Mutating a minibinder against a MIP18 family-like protein

The target is a MIP18 family-like domain-containing protein from unclassified Candidatus Omnitrophota.

Target sequence: MALTEQQVMDALKPIEDPELHLGIVDLGLIYGADINPQPEGDDVKLTMTFTSPFCPYGPQLKASVQRTIAAIPGVKNAVVNIVFTPPWDPHTMASEDCKLALGLGWDEDTPEGGTEIERER

Starting binder sequence: SREYKAMLRRRYRRERREYRAALALYKRRRAVAGGEERALYSEMIELIRPYFEGFEARIKALLAQ

Predicted starting complex, target first:
């Protein structure tokens, strides 16, 4: 009975981005999970990003994700690796429901989709 | 063009302001944190520093063209 990437993703589904209040899995913030079975349990290395590199709640989100993975039965060790490359792009990475919640779902062919929502002052 | 460079300068100033705010916040939280939480904020400070320095270098290179 080996831990699967889908079981990791299922465990992360309830975790929300603290600014958008949308699920981090549905937002497409999880880039991948490497699961390495060991005699005493699995080592899990999760690669993920934030909606912004300077999110004031990034540290707490990272810690919450790490605690959640570490609590999965059979996990010995959990490491969360934060990356900013590739940059998060909701048009290509977010679920259809999240795109609708962000106001993106009606413009299917917009090449600059993420930039309009993230327009800054 | 002049308009393009003005946009780059505005973008740089905004990102620098956000970086400085995040850095200041992480340092404040680290100052009152213990153990693993302190290490978490140190890690985050070192994570965002090269990101911003790379962004800054790229903007400066574009402005020099």
């Amino acid at each position: 009975m080996a831990l699967t990437e889908q079981q990791v993703m299922d465990a992360l589904k309830p975790i929300e981005d603290p600014e958008l209040h949308l699920g981090i899995v549905d937002l497409g913030l999880i880039y991948g999970a490497d699961i390495n079975p060991q005699p005493e349990g699995d080592d899990v290395k999760l690669t993920m990003t934030f909606t912004s590199p300077f999110c004031p709640y990034g540290p707490q989100l990272k810690a919450s994700v790490q605690r959640t993975i570490a609590a999965i039965p059979g996990v010995k060790n959990a490491v969360v690796n934060i990356v900013f490359t590739p940059p998060w792009d909701p048009h290509t990475m977010a679920s259809e429901d999240c795109k609708l919640a962000l106001g993106l779902g009606w413009d299917e062919d917009t090449p600059e989709g993420g930039t309009e929502i993230e327009r800054e002052r | 063009s002049r308009e393009y460079k003005a946009m780059l300068r505005r973008r740089y100033r905004r990102e620098r302001r956000e970086y400085r705010a995040a850095l200041a916040l992480y340092k404040r939280r680290r100052a009152v944190a213990g153990g693993e939480e302190r290490a978490l904020y140190s890690e985050m400070i070192e994570l965002i520093r090269p990101y911003f320095e790379g962004f800054e270098a790229r903007i400066k290179a574009l402005l020099a063209q």

All structures and effects on binding described here are computed predictions, not measurements.

Design 1. Problem: With the starting binder as the template, what do the mutations R14H/E15F/M44W do? Solution: They are predicted to impair binding severely. In the template, M44 on the second helix rests against target F50 and P59. On the first helix, E15 only grazes target F54 and R14 has no stable partner. The mutant cannot be placed reliably on the target, so its contacts are unknown. Tryptophan may be too bulky at 44, though the other mutations could share the blame.

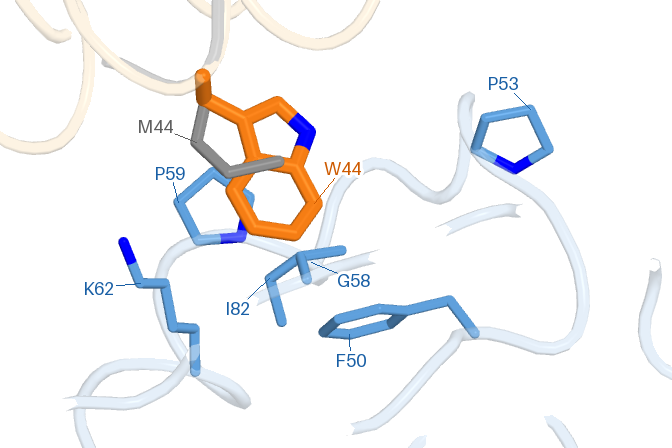
M44W beside target F50, P59 and K62, with the old side chain in gray, the new one in orange and target residues in blue. The close-ups each come from a single predicted structure, whose polar contacts are dashed; some don't hold up in repeat predictions, and the text doesn't count them.

Design 2. Problem: How does R14H/I48V/Y51D compare with the same template? Solution: It scores far below it. Binder I48 originally touches target F54, while Y51 lies against target P53, F54 and F84. No dependable bound structure emerges for the mutant. Shortening one side chain and trading a ring for a carboxylate plausibly removes nonpolar cover from these target loop residues.

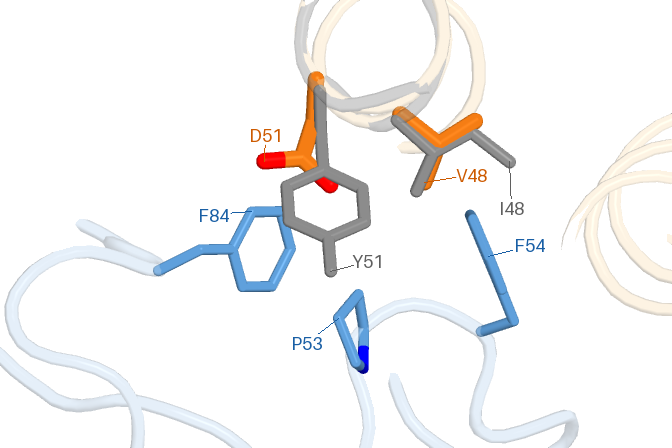
Y51D and I48V, overlaid on the template's pose, near target P53, F54 and F84.

Design 3. Problem: What follows from A22G/R29A/Y51T? Solution: The set is expected to hurt badly. Before mutation, A22 meets target F54, R29 hydrogen-bonds to the backbone of target P56, and Y51 covers target P53, F54 and F84. All three side chains shrink, and glycine can also loosen a helix. Lost packing is a reasonable guess, but the new binding mode is uncertain.

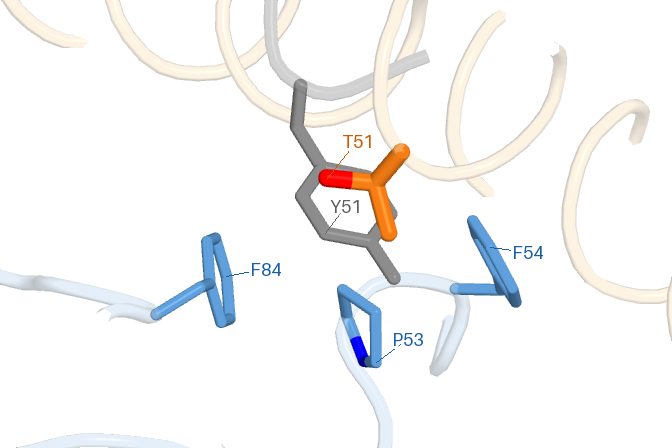
Y51T with target P53, F54 and F84.

Design 4. Problem: E15W/Y19M/R29F alters only the binder's first helix. How does it fare? Solution: It is predicted to diminish binding sharply. Methionine replaces the Y19 ring that lay on target F54, phenylalanine cannot make R29's hydrogen bond to target P56, and tryptophan adds bulk at the edge of the interface. Without a trustworthy model of the complex, these possible causes cannot be separated.

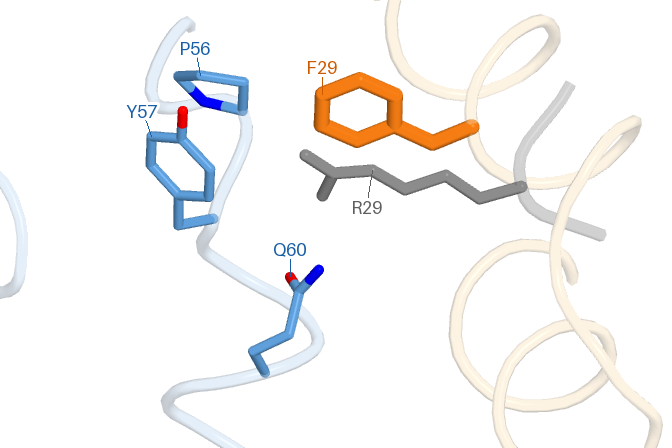
R29F near target P56, Y57 and Q60.

Design 5. Problem: Does R14Y/Y19R/Y41F help or hurt? Solution: It is expected to hurt greatly. Template Y41 touches target P59 and hydrogen-bonds to target Q60, a bond phenylalanine cannot form. Y19R meanwhile puts a charge where a ring met target F54. The mutant's placement is unresolved, but a second loss involving Y19 suggests that this ring may matter.

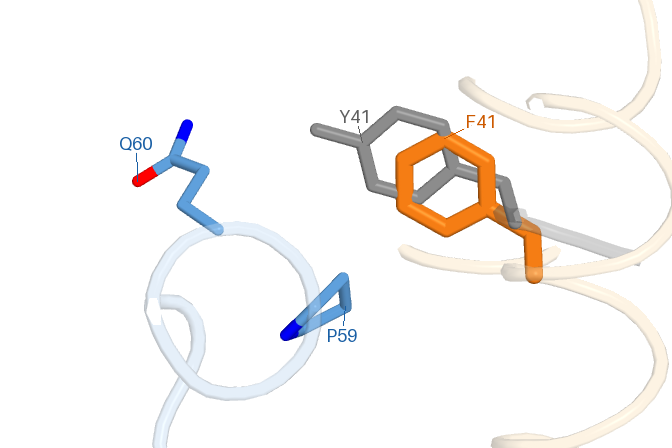
Y41F beside target P59 and Q60.

Design 6. Problem: What is the effect of M44F/Y51F on the binder's second helix? Solution: The pair is predicted to improve binding, and this design becomes the template. F44 keeps methionine's contacts with target F50 and P59 and also reaches G58 and K62 on the target helix. F51 retains target P53, F54 and F84, and the unchanged binder Y26 gains a contact with target P56. A flat, rigid ring filling the space at 44 more fully is the likeliest explanation, although neither mutation is tested alone.

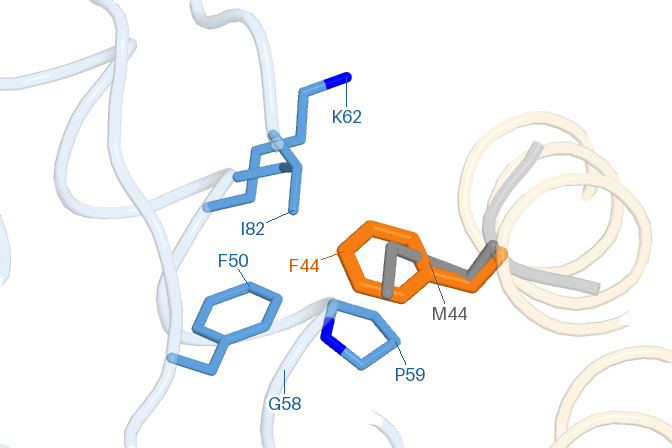
M44F among target F50, G58, P59 and K62.

Design 7. Problem: Starting from this new template, where does E15V/F44W land? Solution: It scores far below the template. E15 has only a glancing contact with target F54, whereas F44 nestles among target F50, G58, P59 and K62. As in design 1, tryptophan at 44 comes with no reliable docking, which hints that its double ring suits this site poorly.

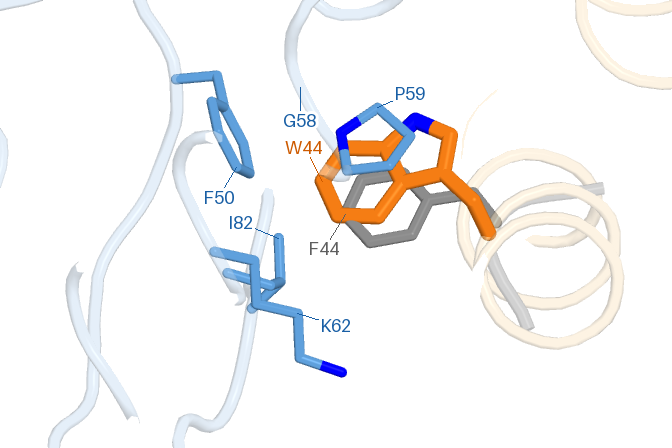
F44W among target F50, G58, P59 and K62.

Design 8. Problem: What happens with Y19M/R29Y/L40Y? Solution: These mutations are predicted to impair binding heavily. In the template, Y19 meets target F54, R29 bonds to the backbone of target P56, and L40 leans on target P59. The new contacts cannot be established. Losing the ring at 19 or crowding the target helix with tyrosine at 40 could each contribute.

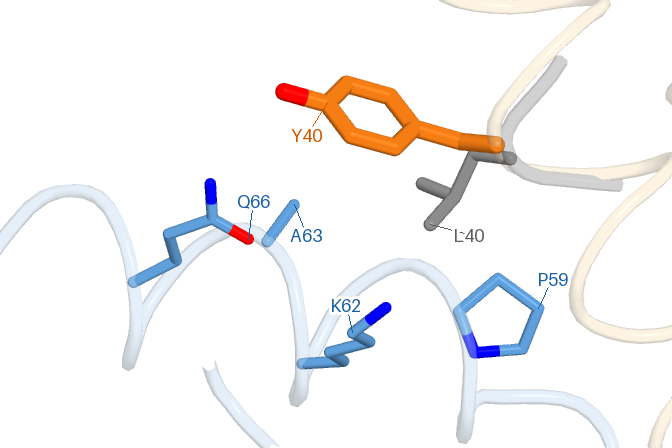
L40Y, overlaid on the template's pose, near target P59, K62, A63 and Q66.

Design 9. Problem: How does the binder respond to Y26H/R29Q? Solution: The pair is predicted to diminish binding. H26 still lies against target P56 and P59 but loses tyrosine's hydrogen bond to the backbone of target C55. Q29 gives up arginine's backbone bond and merely brushes target P56 and Q60. The cost might come from the missing bonds, or from setting a smaller, more polar ring against the prolines.

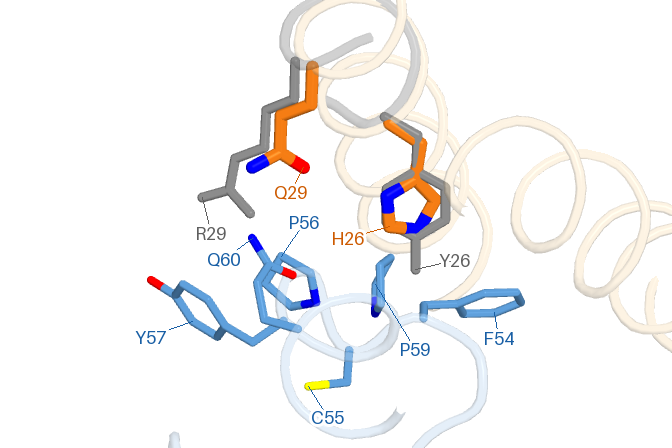
Y26H and R29Q with target C55, P56, P59 and Q60.

Design 10. Problem: What does F44Y/L47M/F51Y do? Solution: It is expected to hurt substantially, and no convincing complex is obtained. F51Y restores the starting residue, which touched the same target residues as phenylalanine, so suspicion falls more on the other mutations. Tyrosine at 44 brings a hydroxyl to the largely nonpolar site by target F50 and P59, and flexible methionine replaces the leucine that met target I82 and F84.

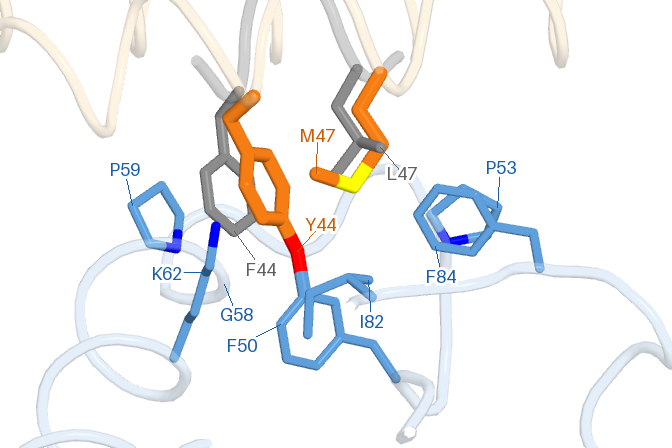
F44Y and L47M near target F50, P59, I82 and F84.

Design 11. Problem: How does Y19V/L47I/F51V compare with the template? Solution: It scores far lower. The original side chains together cover target P53, F54, I82 and F84, and where the mutant sits is unclear. All three replacements are nonpolar, but they branch at the beta carbon, which helices tend to disfavor, and the valines probably lack the reach of the rings.

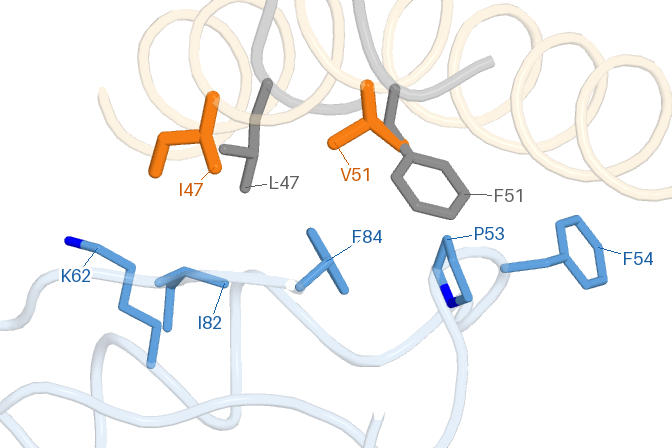
F51V and L47I with target P53, F54, I82 and F84.

Design 12. Problem: What is the outcome of Y26F/R29K/R58E? Solution: The set is predicted to boost binding and is carried into the template. F26 stays against target P56 and P59 without the hydrogen bond to target C55. K29 has no lasting target contact, and binder position 58 has none before or after. Both backbone bonds lost in design 9 are thus dispensable here, suggesting that a nonpolar ring on the prolines matters more. The contacts do not explain the gain itself.

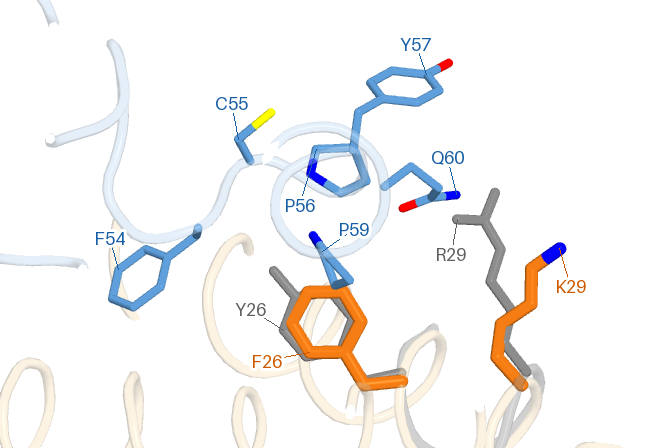
Y26F and R29K with target C55, P56, P59 and Q60.

Design 13. Problem: On this updated template, what comes of Y41M/E43Q/F44M? Solution: It is predicted to impair binding strongly. M41 keeps the contact with target P59, which by now is Y41's only steady partner. Q43 replaces a salt bridge to target K62 with a hydrogen bond, and M44 holds target F50 and P59 but no longer reaches target G58 or K62. A looser grip on the target helix is the probable cause.

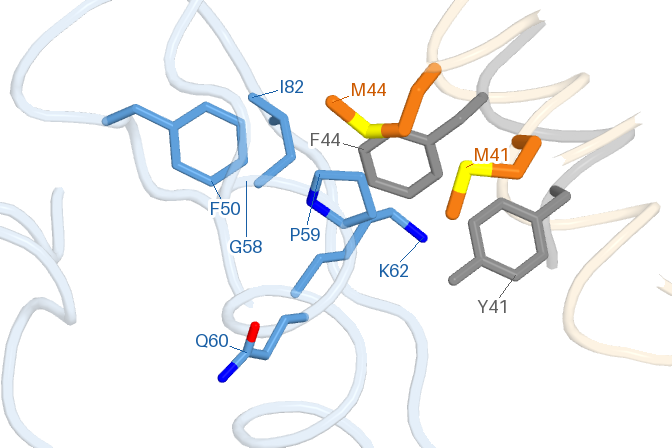
F44M and Y41M beside target F50, G58, P59, Q60 and K62.

Design 14. Problem: Does Y19I/E43Y/F52W score above or below the template? Solution: It scores far below. I19 still touches target F54. Y43 lies along target K62 and I82 and hydrogen-bonds to the latter's backbone, but the salt bridge is gone, and W52 loses the contact F52 made with target F54. The new interactions apparently fail to make up for the lost charge pair and the altered packing around target F54.

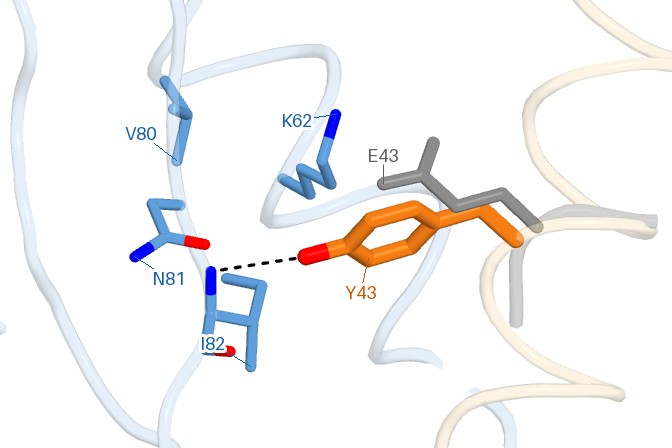
E43Y near target K62, V80, N81 and I82.

Design 15. Problem: What should be expected of L40F/F44M? Solution: The pair is predicted to diminish binding greatly, with no well-defined bound arrangement. Both template residues press on target P59. Methionine at 44 covered less of the target helix in design 13 and may do so again, while phenylalanine at 40 may fit less comfortably than leucine.

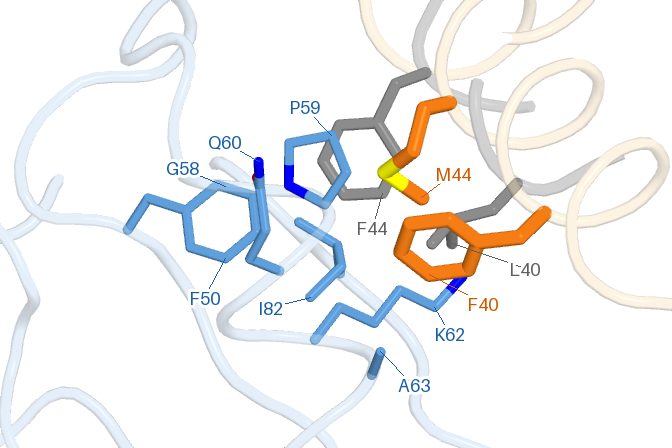
F44M and L40F around target F50, P59, K62 and A63.

Design 16. Problem: How does F44W/F51Y fare? Solution: It is expected to hurt a great deal. W44 keeps all of phenylalanine's partners and adds target I82, and Y51 still meets target P53, F54 and F84, so the contacts alone do not account for the drop. Every design carrying W44 has done badly, however, which points to a strained fit.

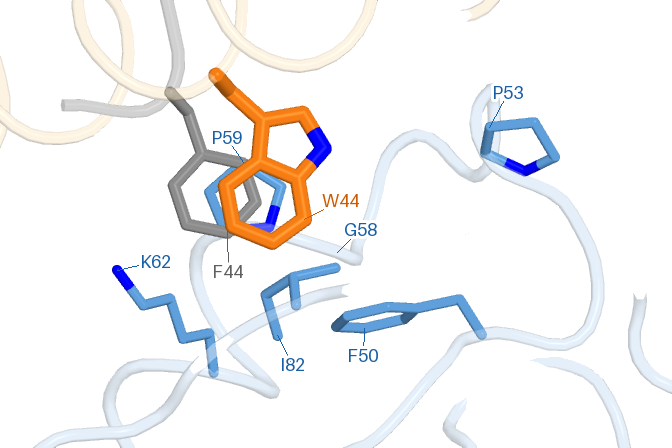
F44W with target F50, G58, P59, K62 and I82.

Design 17. Problem: What results from R14Y/P50V/F51Y? Solution: The set is predicted to improve binding and becomes the template. Y14 just skims target E118, where arginine had no regular partner. Position 50 has no steady target contact either way, Y51 keeps the partners of F51, and binder L47 loses touch with target F84. These contacts offer no clear reason for the gain. Removing a proline may steady the second helix, though no design isolates that mutation. Y51 is evidently tolerated, strengthening the case against W44 in design 16.

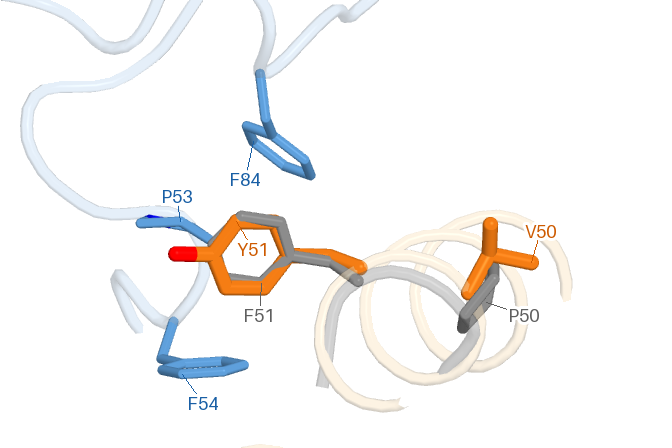
F51Y and P50V with target P53, F54 and F84.

Design 18. Problem: What does F26N/L40E/L47F do to this template? Solution: It is predicted to impair binding severely. F26 and L40 both cover target P59, F26 also meets target P56, and L47 touches target I82. The mutant cannot be positioned with confidence. Asparagine and glutamate are probably poor partners for the nonpolar proline rings, and the added bulk at 47 may contribute.

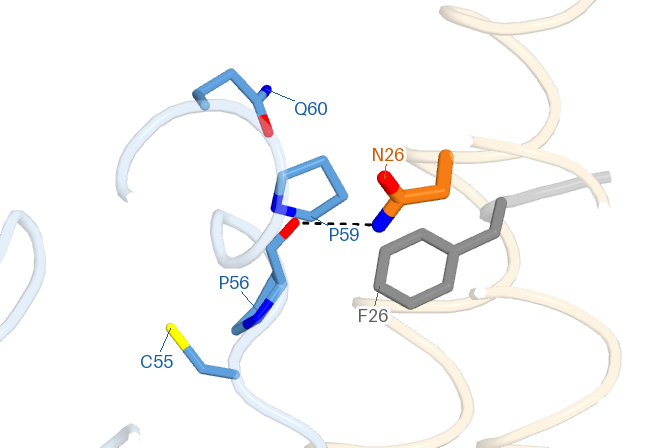
F26N beside target C55, P56, P59 and Q60.

The best binder overall is design 17, which scores far above the start and has a confidently predicted interface. It carries R14Y/Y26F/R29K/M44F/P50V/R58E, with position 51 back at its original tyrosine.

Final binder sequence: SREYKAMLRRRYRYERREYRAALALFKRKRAVAGGEERALYSEFIELIRVYFEGFEAEIKALLAQ

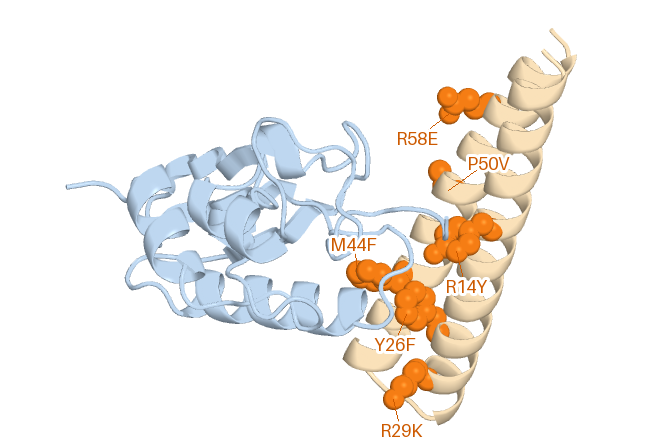
The whole final complex, with the target in pale blue, the binder in pale orange and side chains that differ from the start as orange spheres.

For this target, the predictions favor a mostly nonpolar, aromatic face spread across two helices. Binder E18, Y19, A22, I48, Y51 and F52 surround target F54, with either tyrosine or phenylalanine at 51 also covering target P53 and F84. Binder L25, F26, L40 and Y41 cover the target prolines P56 and P59, and L47 meets target I82. Phenylalanine is the favored residue at 44, against target F50, G58, P59 and K62, alongside a glutamate at 43 that pairs with target K62.

The predictions disfavor tryptophan, tyrosine or a return to methionine at 44, nonaromatic residues at 19 and 51, smaller polar residues at 26, and rings or a negative charge at 40. They also favor keeping E43, L47 and F52. Because mutations always come in groups, each of these preferences is an inference. Together they suggest that well-fitted nonpolar side chains count for more here than hydrogen bonds to the target backbone or extra bulk.